The target was adenylate kinase from the Parcubacteria group.

Target sequence: MKVSSKPRTFPLDAKSPKEDHRVFGKVRDKPKAIVIYGPPGAGKGTQADLIARNFGFIHFDTGKYFEKILYNPSFSKDPIIRRERKNFETGKLMTPSWVSKMVRIRTRKMAMAGMSIVFSGSPRTVYETKKLLPILEKLYGRENVIFFVIKVTESDSINRNSHRLVCSICGSQFLYTGRKSLSLKGTCPFCGGKLFKRTLDKPEVIRLRIKEYESRTKPLFMELQSRGYKTFEVEGTLAPFKVFEIIKKRIYTGK

Starting minibinder sequence: MSFVEAFKELFSKAKTLEEARRVWDEFIRYANAVGSEVVTPDSFFEVQDALFDQLEKRGLLNGQ

This is the structural model for those sequences.
Amino acid sequence: MKVSSKPRTFPLDAKSPKEDHRVFGKVRDKPKAIVIYGPPGAGKGTQADLIARNFGFIHFDTGKYFEKILYNPSFSKDPIIRRERKNFETGKLMTPSWVSKMVRIRTRKMAMAGMSIVFSGSPRTVYETKKLLPILEKLYGRENVIFFVIKVTESDSINRNSHRLVCSICGSQFLYTGRKSLSLKGTCPFCGGKLFKRTLDKPEVIRLRIKEYESRTKPLFMELQSRGYKTFEVEGTLAPFKVFEIIKKRIYTGK
Amino acid sequence: MSFVEAFKELFSKAKTLEEARRVWDEFIRYANAVGSEVVTPDSFFEVQDALFDQLEKRGLLNGQ
Repeated sequence: MKVSSKPRTFPLDAKSPKEDHRVFGKVRDKPKAIVIYGPPGAGKGTQADLIARNFGFIHFDTGKYFEKILYNPSFSKDPIIRRERKNFETGKLMTPSWVSKMVRIRTRKMAMAGMSIVFSGSPRTVYETKKLLPILEKLYGRENVIFFVIKVTESDSINRNSHRLVCSICGSQFLYTGRKSLSLKGTCPFCGGKLFKRTLDKPEVIRLRIKEYESRTKPLFMELQSRGYKTFEVEGTLAPFKVFEIIKKRIYTGK
Repeated sequence: MSFVEAFKELFSKAKTLEEARRVWDEFIRYANAVGSEVVTPDSFFEVQDALFDQLEKRGLLNGQ
């Protein structure tokens, strides 16, 4: 099939089928809240993107959300935004209570709009969960709040993170294998932007991030399971489309 | 007109939450039809943010 790379195509010339179908690209019966856990390189963002694209979930990527808020010209005079931007730019942590509050406010608004949400970067700690989970339960119903953990070994996590290129323009990520990817020519196949190696993904840094995940996030998943929430472990060494097929089944077949 | 600008315009015409959600569903259908080489993760987020911005601007999210 010929694929056009014309991003300026007006998209609504296509007819809109009216289908009540809870699989792949269809209108859904009931909103859900999905949280994806996993160590670095597990594919959390990839799976969240697939869920969003295929089921119309809002992908709540905390990092992208705050980056856009901090540099949005409409908020340039807001004293809280100025403070948090300064913290971000000087290497200080953004104020944790403000971060948690903003996540909860955005979540509440999307739930009130009838939107399903998939989280790929929050909540990660007991504190964050204690603040967010009651809201998710109230707005979505406990049975519609679903937790996944994507399991990979430490060696898989290190290997995946150390073999990535990132497009400087569109942010697309590519695994390089040397000779089989067009992305190894230094140019993003999607937008033409320059590709950069993520040199900050050194093994020692990745090991520290894995330890933080194991100490702060992994015990939370076990706690949720013990409390009777819908929790699913997914083997992350599978191809991304196979991981997605497993996740899809769990979302709509429940348990 | 880029698809981002096109969907922003459609969101601006939405007067109810239901209309905005319909535009969002059309975007999802478009994104699936054209694939990730056209609607990249970053441009997906851009349309998603536009939905949010429009809903807040028009007061379609309670408590705004």

All structures and binding effects described here were predicted computationally, and none was measured.

## Round 1

F3Y+A6V+L51G+L61Y ranked far lower than the starting design, which remained the reference. In that design, binder A6 lay against target F10 and binder L61 against target K109 and A113, while binder F3 and L51 only grazed the target. The variant could not be placed reliably. Glycine may have destabilized helix 3, or tyrosine may have fitted poorly at loop position 61, but neither change was isolated.

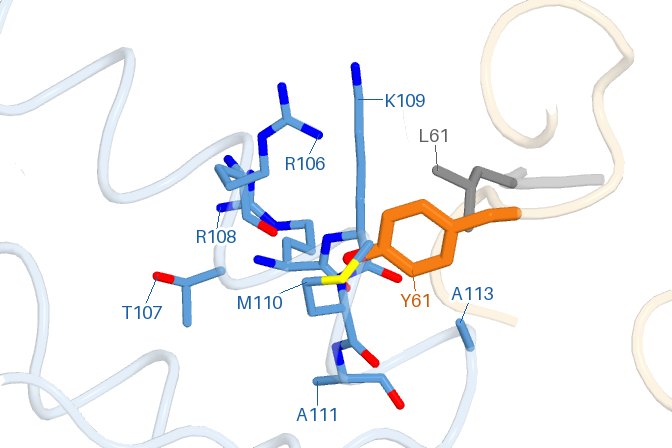
L61Y is overlaid on the reference pose near target R106, K109, M110 and A113, with the old side chain gray, the new one orange and target residues blue. Throughout, dashed lines are the polar contacts of just the one model drawn; the text goes by what most predictions agree on, which may be fewer bonds.

## Round 2

M1Y+I28R was far inferior by the score. Binder M1 had only brushed target R8, whereas I28 in helix 2 had rested on target G56. No dependable pose emerged. Glycine leaves its backbone open to close packing, so a long, charged arginine may have been a poor neighbour, although M1Y could also have contributed.

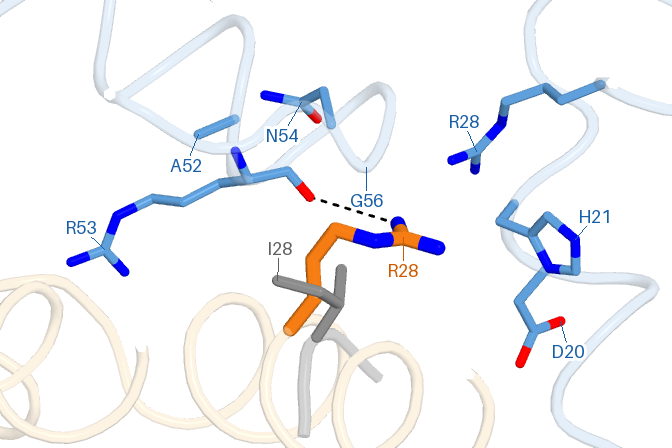
I28R is shown with target residues including R28, R53, N54 and G56.

## Round 3

The single change N62F ranked far lower than the reference. The loop asparagine had made marginal contact with target M112, and phenylalanine packed against it. Such a nonpolar pairing would ordinarily seem favorable, so the contacts did not explain the loss.

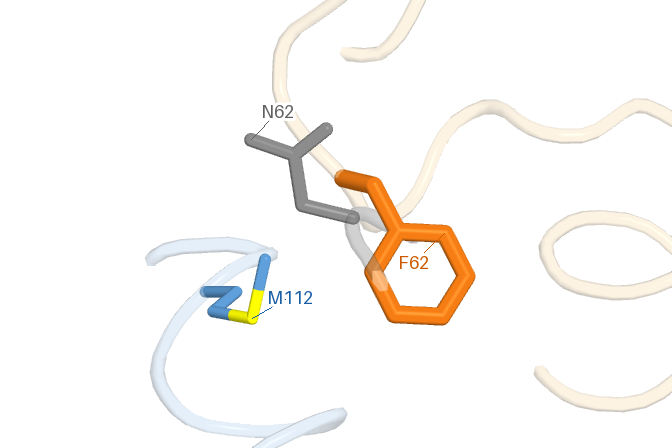
N62F is shown beside target M112.

## Round 4

E26L ranked about level with the reference and was not kept. The glutamate in helix 2 had hydrogen-bonded to target S16, whereas leucine found no stable partner. Packing of binder N32 on target R53 and binder E37 on target F190 also disappeared. The bond to S16 therefore appeared dispensable.

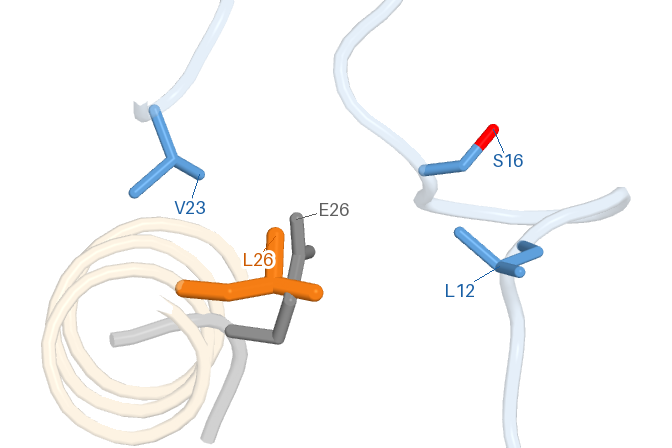
E26L is shown with target L12, S16 and V23.

## Round 5

With F3H+S36Y+F45L+L55Q, the design ranked far lower. Of these binder residues, only F45 in helix 3 had made substantial contact, lying against target H59, D61 and K64. The variant's placement was uncertain and the cause unresolved, although making positions 3 and 55 polar may have weakened the binder's own helical packing.

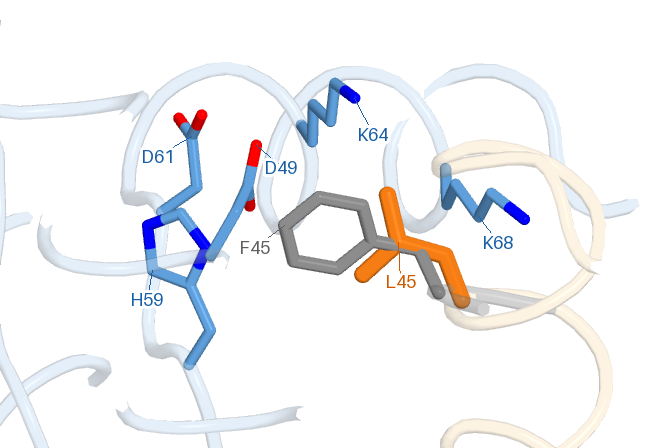
F45L is overlaid on the reference pose near target H59, D61 and K64.

## Round 6

F3Y+E56Q proved far inferior by the score. Binder E56 in helix 3 had formed a salt bridge with target K109, while binder F3 had scarcely reached target R8. No reliable complex was predicted. Neutralizing the glutamate was a plausible cause, but every variant altered at position 3 also ranked far lower, so the two explanations could not be separated.

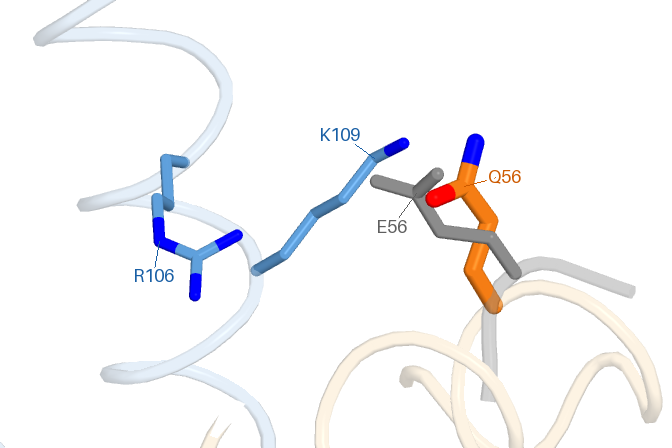
E56Q is shown with target R106 and K109.

## Round 7

N32D+D42Q+E56R+L61Y ranked far below the reference. Binder N32 had hydrogen-bonded to the backbone of target R53, binder D42 and E56 had paired with target K64 and K109, and binder L61 had lain against target K109 and A113. The variant had no trustworthy pose. Arginine facing a lysine suggested charge repulsion, though any of the changes could have mattered.

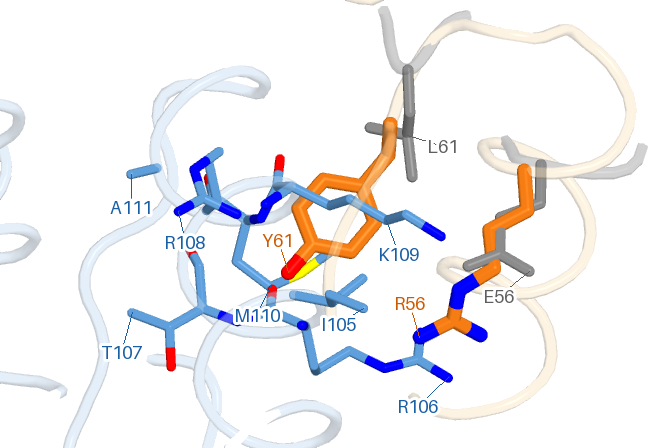
L61Y and E56R are overlaid on the reference pose near target R106, R108, K109 and M110.

## Round 8

M1Q+K15E was superior by the score and became the reference. Binder M1 had grazed target R8, but glutamine made no lasting contact, nor did either residue at loop position 15. The pose shifted. Direct contacts did not account for the gain, which may have reflected the binder's more negative charge or altered seating.

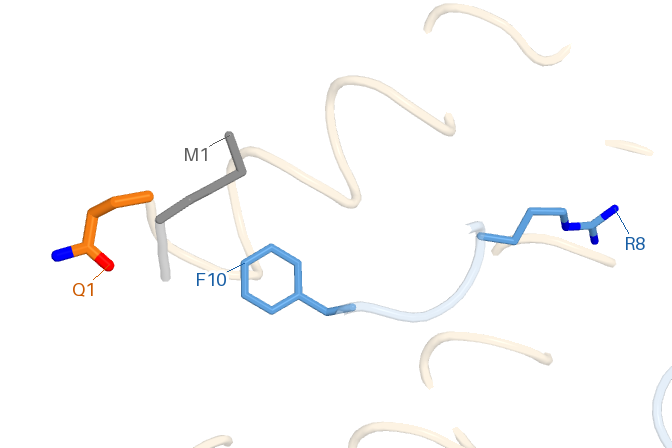
M1Q is shown with target R8 and F10.

## Round 9

Y30F+N32D+F45E+G63R ranked far lower than the new reference. Binder Y30 and G63 had contributed little or no contact, while N32 had bonded to the backbone of target R53 and F45 had covered target H59, D61 and K64. The variant could not be positioned with confidence. Aspartate lacks asparagine's side-chain hydrogen-bond donor, and glutamate at position 45 might have repelled target D61, but both remained conjectures.

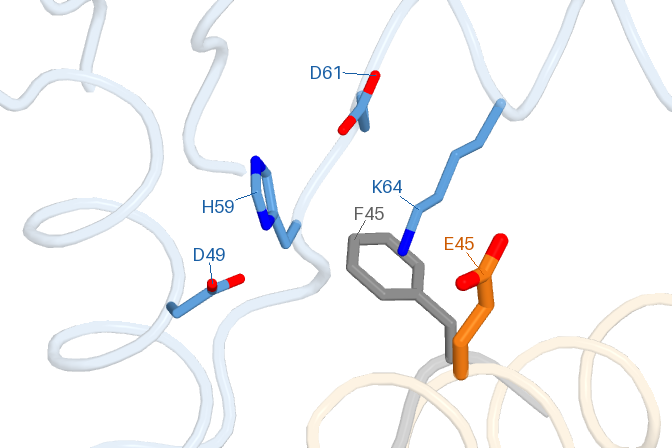
F45E is overlaid on the reference pose near target D49, H59, D61 and K64.

## Round 10

F45A left the ranking essentially unchanged and was not adopted. Alanine gave up the ring's packing against target H59, D61 and K64. Elsewhere, binder A31 gained a backbone hydrogen bond to target R53 and binder P41 met target D49, while binder A6 left target F10 and binder D25 lost its salt bridge with target R28. The ring thus seemed unnecessary, and its removal alone was unlikely to explain rounds 5 and 9.

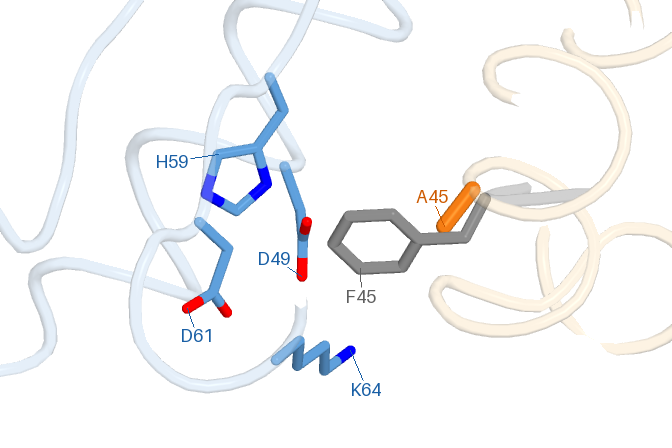
F45A is shown with target D49, H59, D61 and K64.

## Round 11

By the score, S2I+Q48K was far inferior. Binder S2 had no regular partner, whereas Q48 in helix 3 had lain against target I58 and hydrogen-bonded to the backbone of target H59. The predicted pose became unreliable. Replacing a closely packed neutral amide with a charge was the likelier cause, though Q48K was not tested alone.

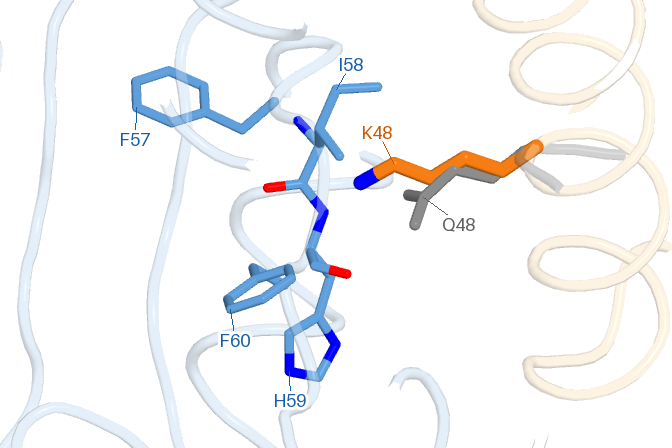
Q48K is overlaid on the reference pose near target F57, I58, H59 and F60.

## Round 12

V38W+F52W ranked lower than the reference. Binder V38 had lacked a stable contact, and tryptophan there reached target K6. At binder position 52, tryptophan kept phenylalanine's contacts with target R106 and M110 but exchanged target I58 for K109 as the pose shifted. The larger ring may have fitted this partly nonpolar patch less well, although either tryptophan could have displaced the binder.

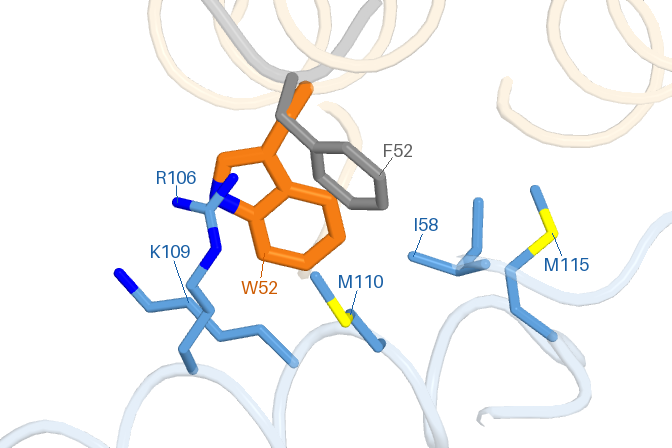
F52W is shown with target I58, R106, K109, M110 and M115.

## Round 13

V38L was comparable to the reference by the score and was not retained. Neither side chain engaged the target consistently from this loop. Binder A31 gained a backbone hydrogen bond to target R53, and binder A6 lost contact with target F10. The position appeared to tolerate a modest increase in size.

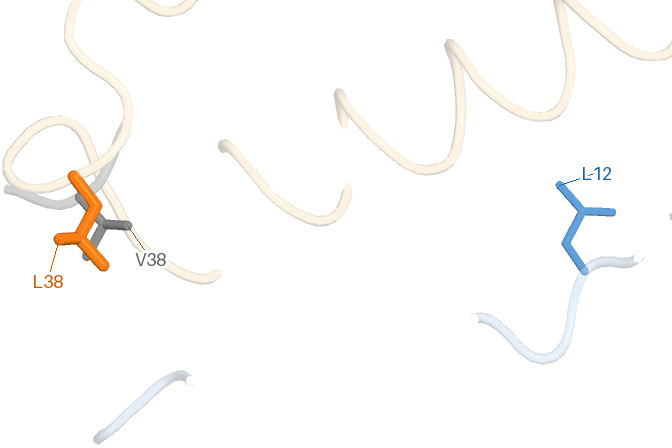
V38L is shown with target L12.

## Round 14

D49E ranked higher and was carried forward. The aspartate in binder helix 3 had only skimmed target K68 and R106, whereas glutamate formed salt bridges with both and packed along K68. The extra methylene probably brought the same charge within reach of these basic residues.

The pose also moved. Binder A31, P41 and F45 gained contacts with target R53, D49 and Y65, respectively, while binder A6, D25 and F45 lost those with target F10, R28 and H59. The gain belonged to D49E, but may have arisen partly through this rearrangement.

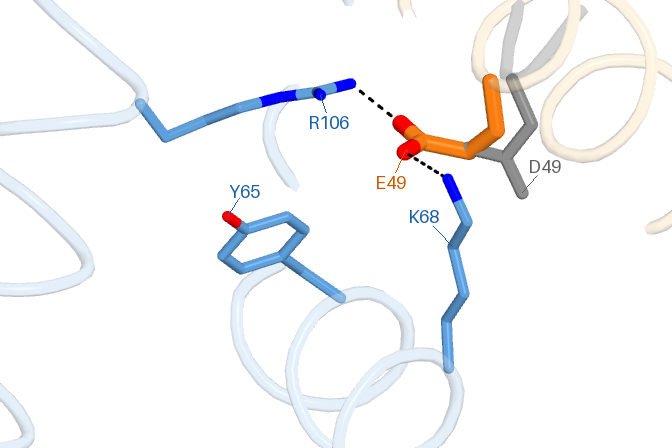
D49E is shown with target Y65, K68 and R106.

## Round 15

E26L+N32Q+D42N+F52L was superior by the score, and all four changes entered the reference. Binder L26 settled against target L12, where glutamate had by then lacked a steady partner. The longer amide of binder Q32 kept the hydrogen bond to the backbone of target R53 and added one to that of N54. Binder N42 replaced a salt bridge to target K64 with a hydrogen bond, bonded to the backbone of target I169, and met target C170 through packing and a backbone-to-backbone hydrogen bond. Binder L52 left target I58 and R106 to lie against M110 and M115, whose flexible nonpolar side chains suit leucine.

In the shifted pose, binder E19 and V23 reached target F10, and binder T40 bonded to the backbone of target C170. Binder R21, P41 and F45 lost their contacts with target M115, D49 and Y65, respectively. No single change could be credited, and E26L alone had been neutral in an earlier background.

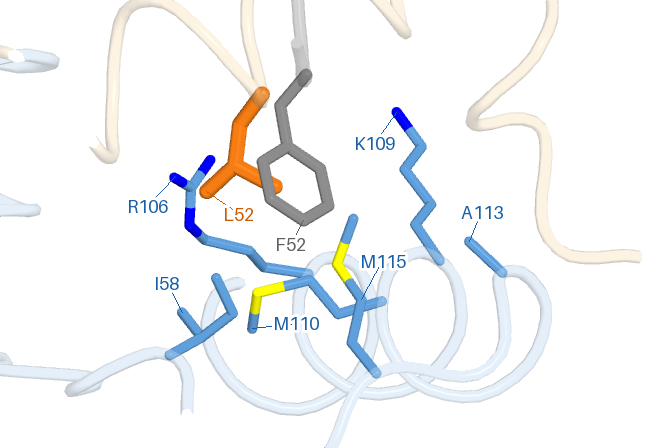
F52L is shown with target residues including I58, R106, M110 and M115.

## Round 16

S36R+L51F ranked about the same as the reference, which was retained. At binder position 36, arginine packed against target R53, which serine had only brushed, but brought like charges together. At binder position 51, phenylalanine traded leucine's contact with target F24 for I58 and M115. Binder L52 moved from target M115 to I58, binder W24 lost its packing on target G56, and binder A31 lost its bond to target R53. These gains and losses may have cancelled out.

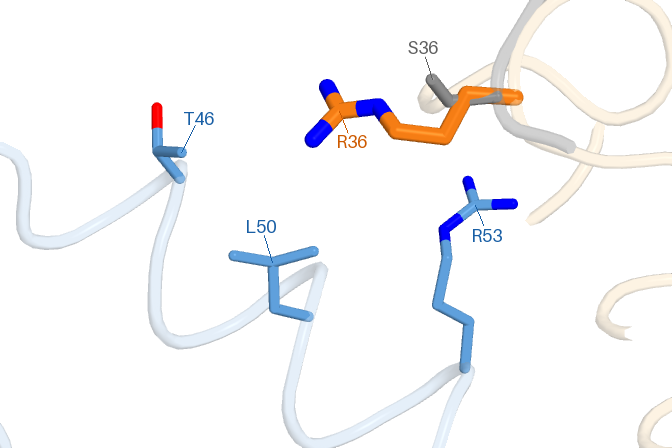
S36R is shown with target T46, L50 and R53.

## The resulting design

The best design was that of round 15, which carried M1Q+K15E+E26L+N32Q+D42N+D49E+F52L. It ranked far higher than the starting design, and its interface was predicted with confidence.

Final sequence: QSFVEAFKELFSKAETLEEARRVWDLFIRYAQAVGSEVVTPNSFFEVQEALLDQLEKRGLLNGQ

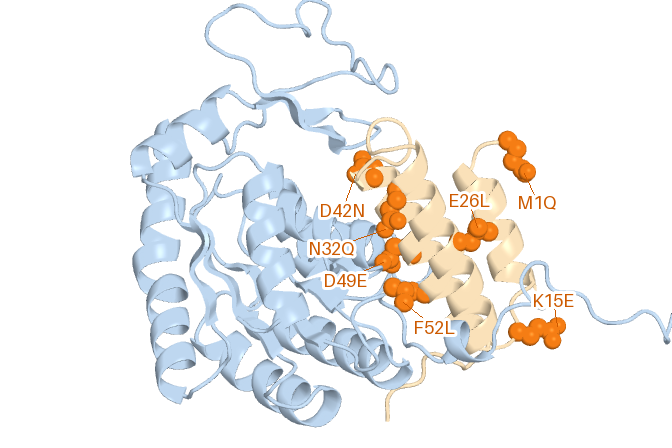
The final complex is shown with the target pale blue, the binder pale orange and the side chains that differ from the start as orange spheres.

## What the predictions favored

The predictions favored acidic side chains on helix 3 that were long enough to reach the target's basic residues: binder E49 paired with target K68 and R106, D53 with K68, and E56 with K109. Glutamate at position 49 had the clearest support. Where the target offered backbone, the favored design used neutral amides, with binder Q32 at target R53 and N54, N42 at I169 and C170, and Q48 at H59, although the evidence came from combined changes.

Nonpolar packing completed the modelled interface. Binder W24 and I28 lay over target G56, binder V23 and L26 met target F10 and L12, binder F44 covered target A52 and R53, and binder L52 rested on target M110 and M115. Position 45 did not need its ring, and position 38 accepted valine or leucine.

The predictions disfavored phenylalanine at binder position 62. Less certainly, they argued against positive charge at positions 28, 48 and 56, aspartate at 32, tyrosine at 61, tryptophans at 38 and 52 together, and replacement of F3. Matching charge, reach and hydrogen bonding to the target appeared more useful than adding bulk.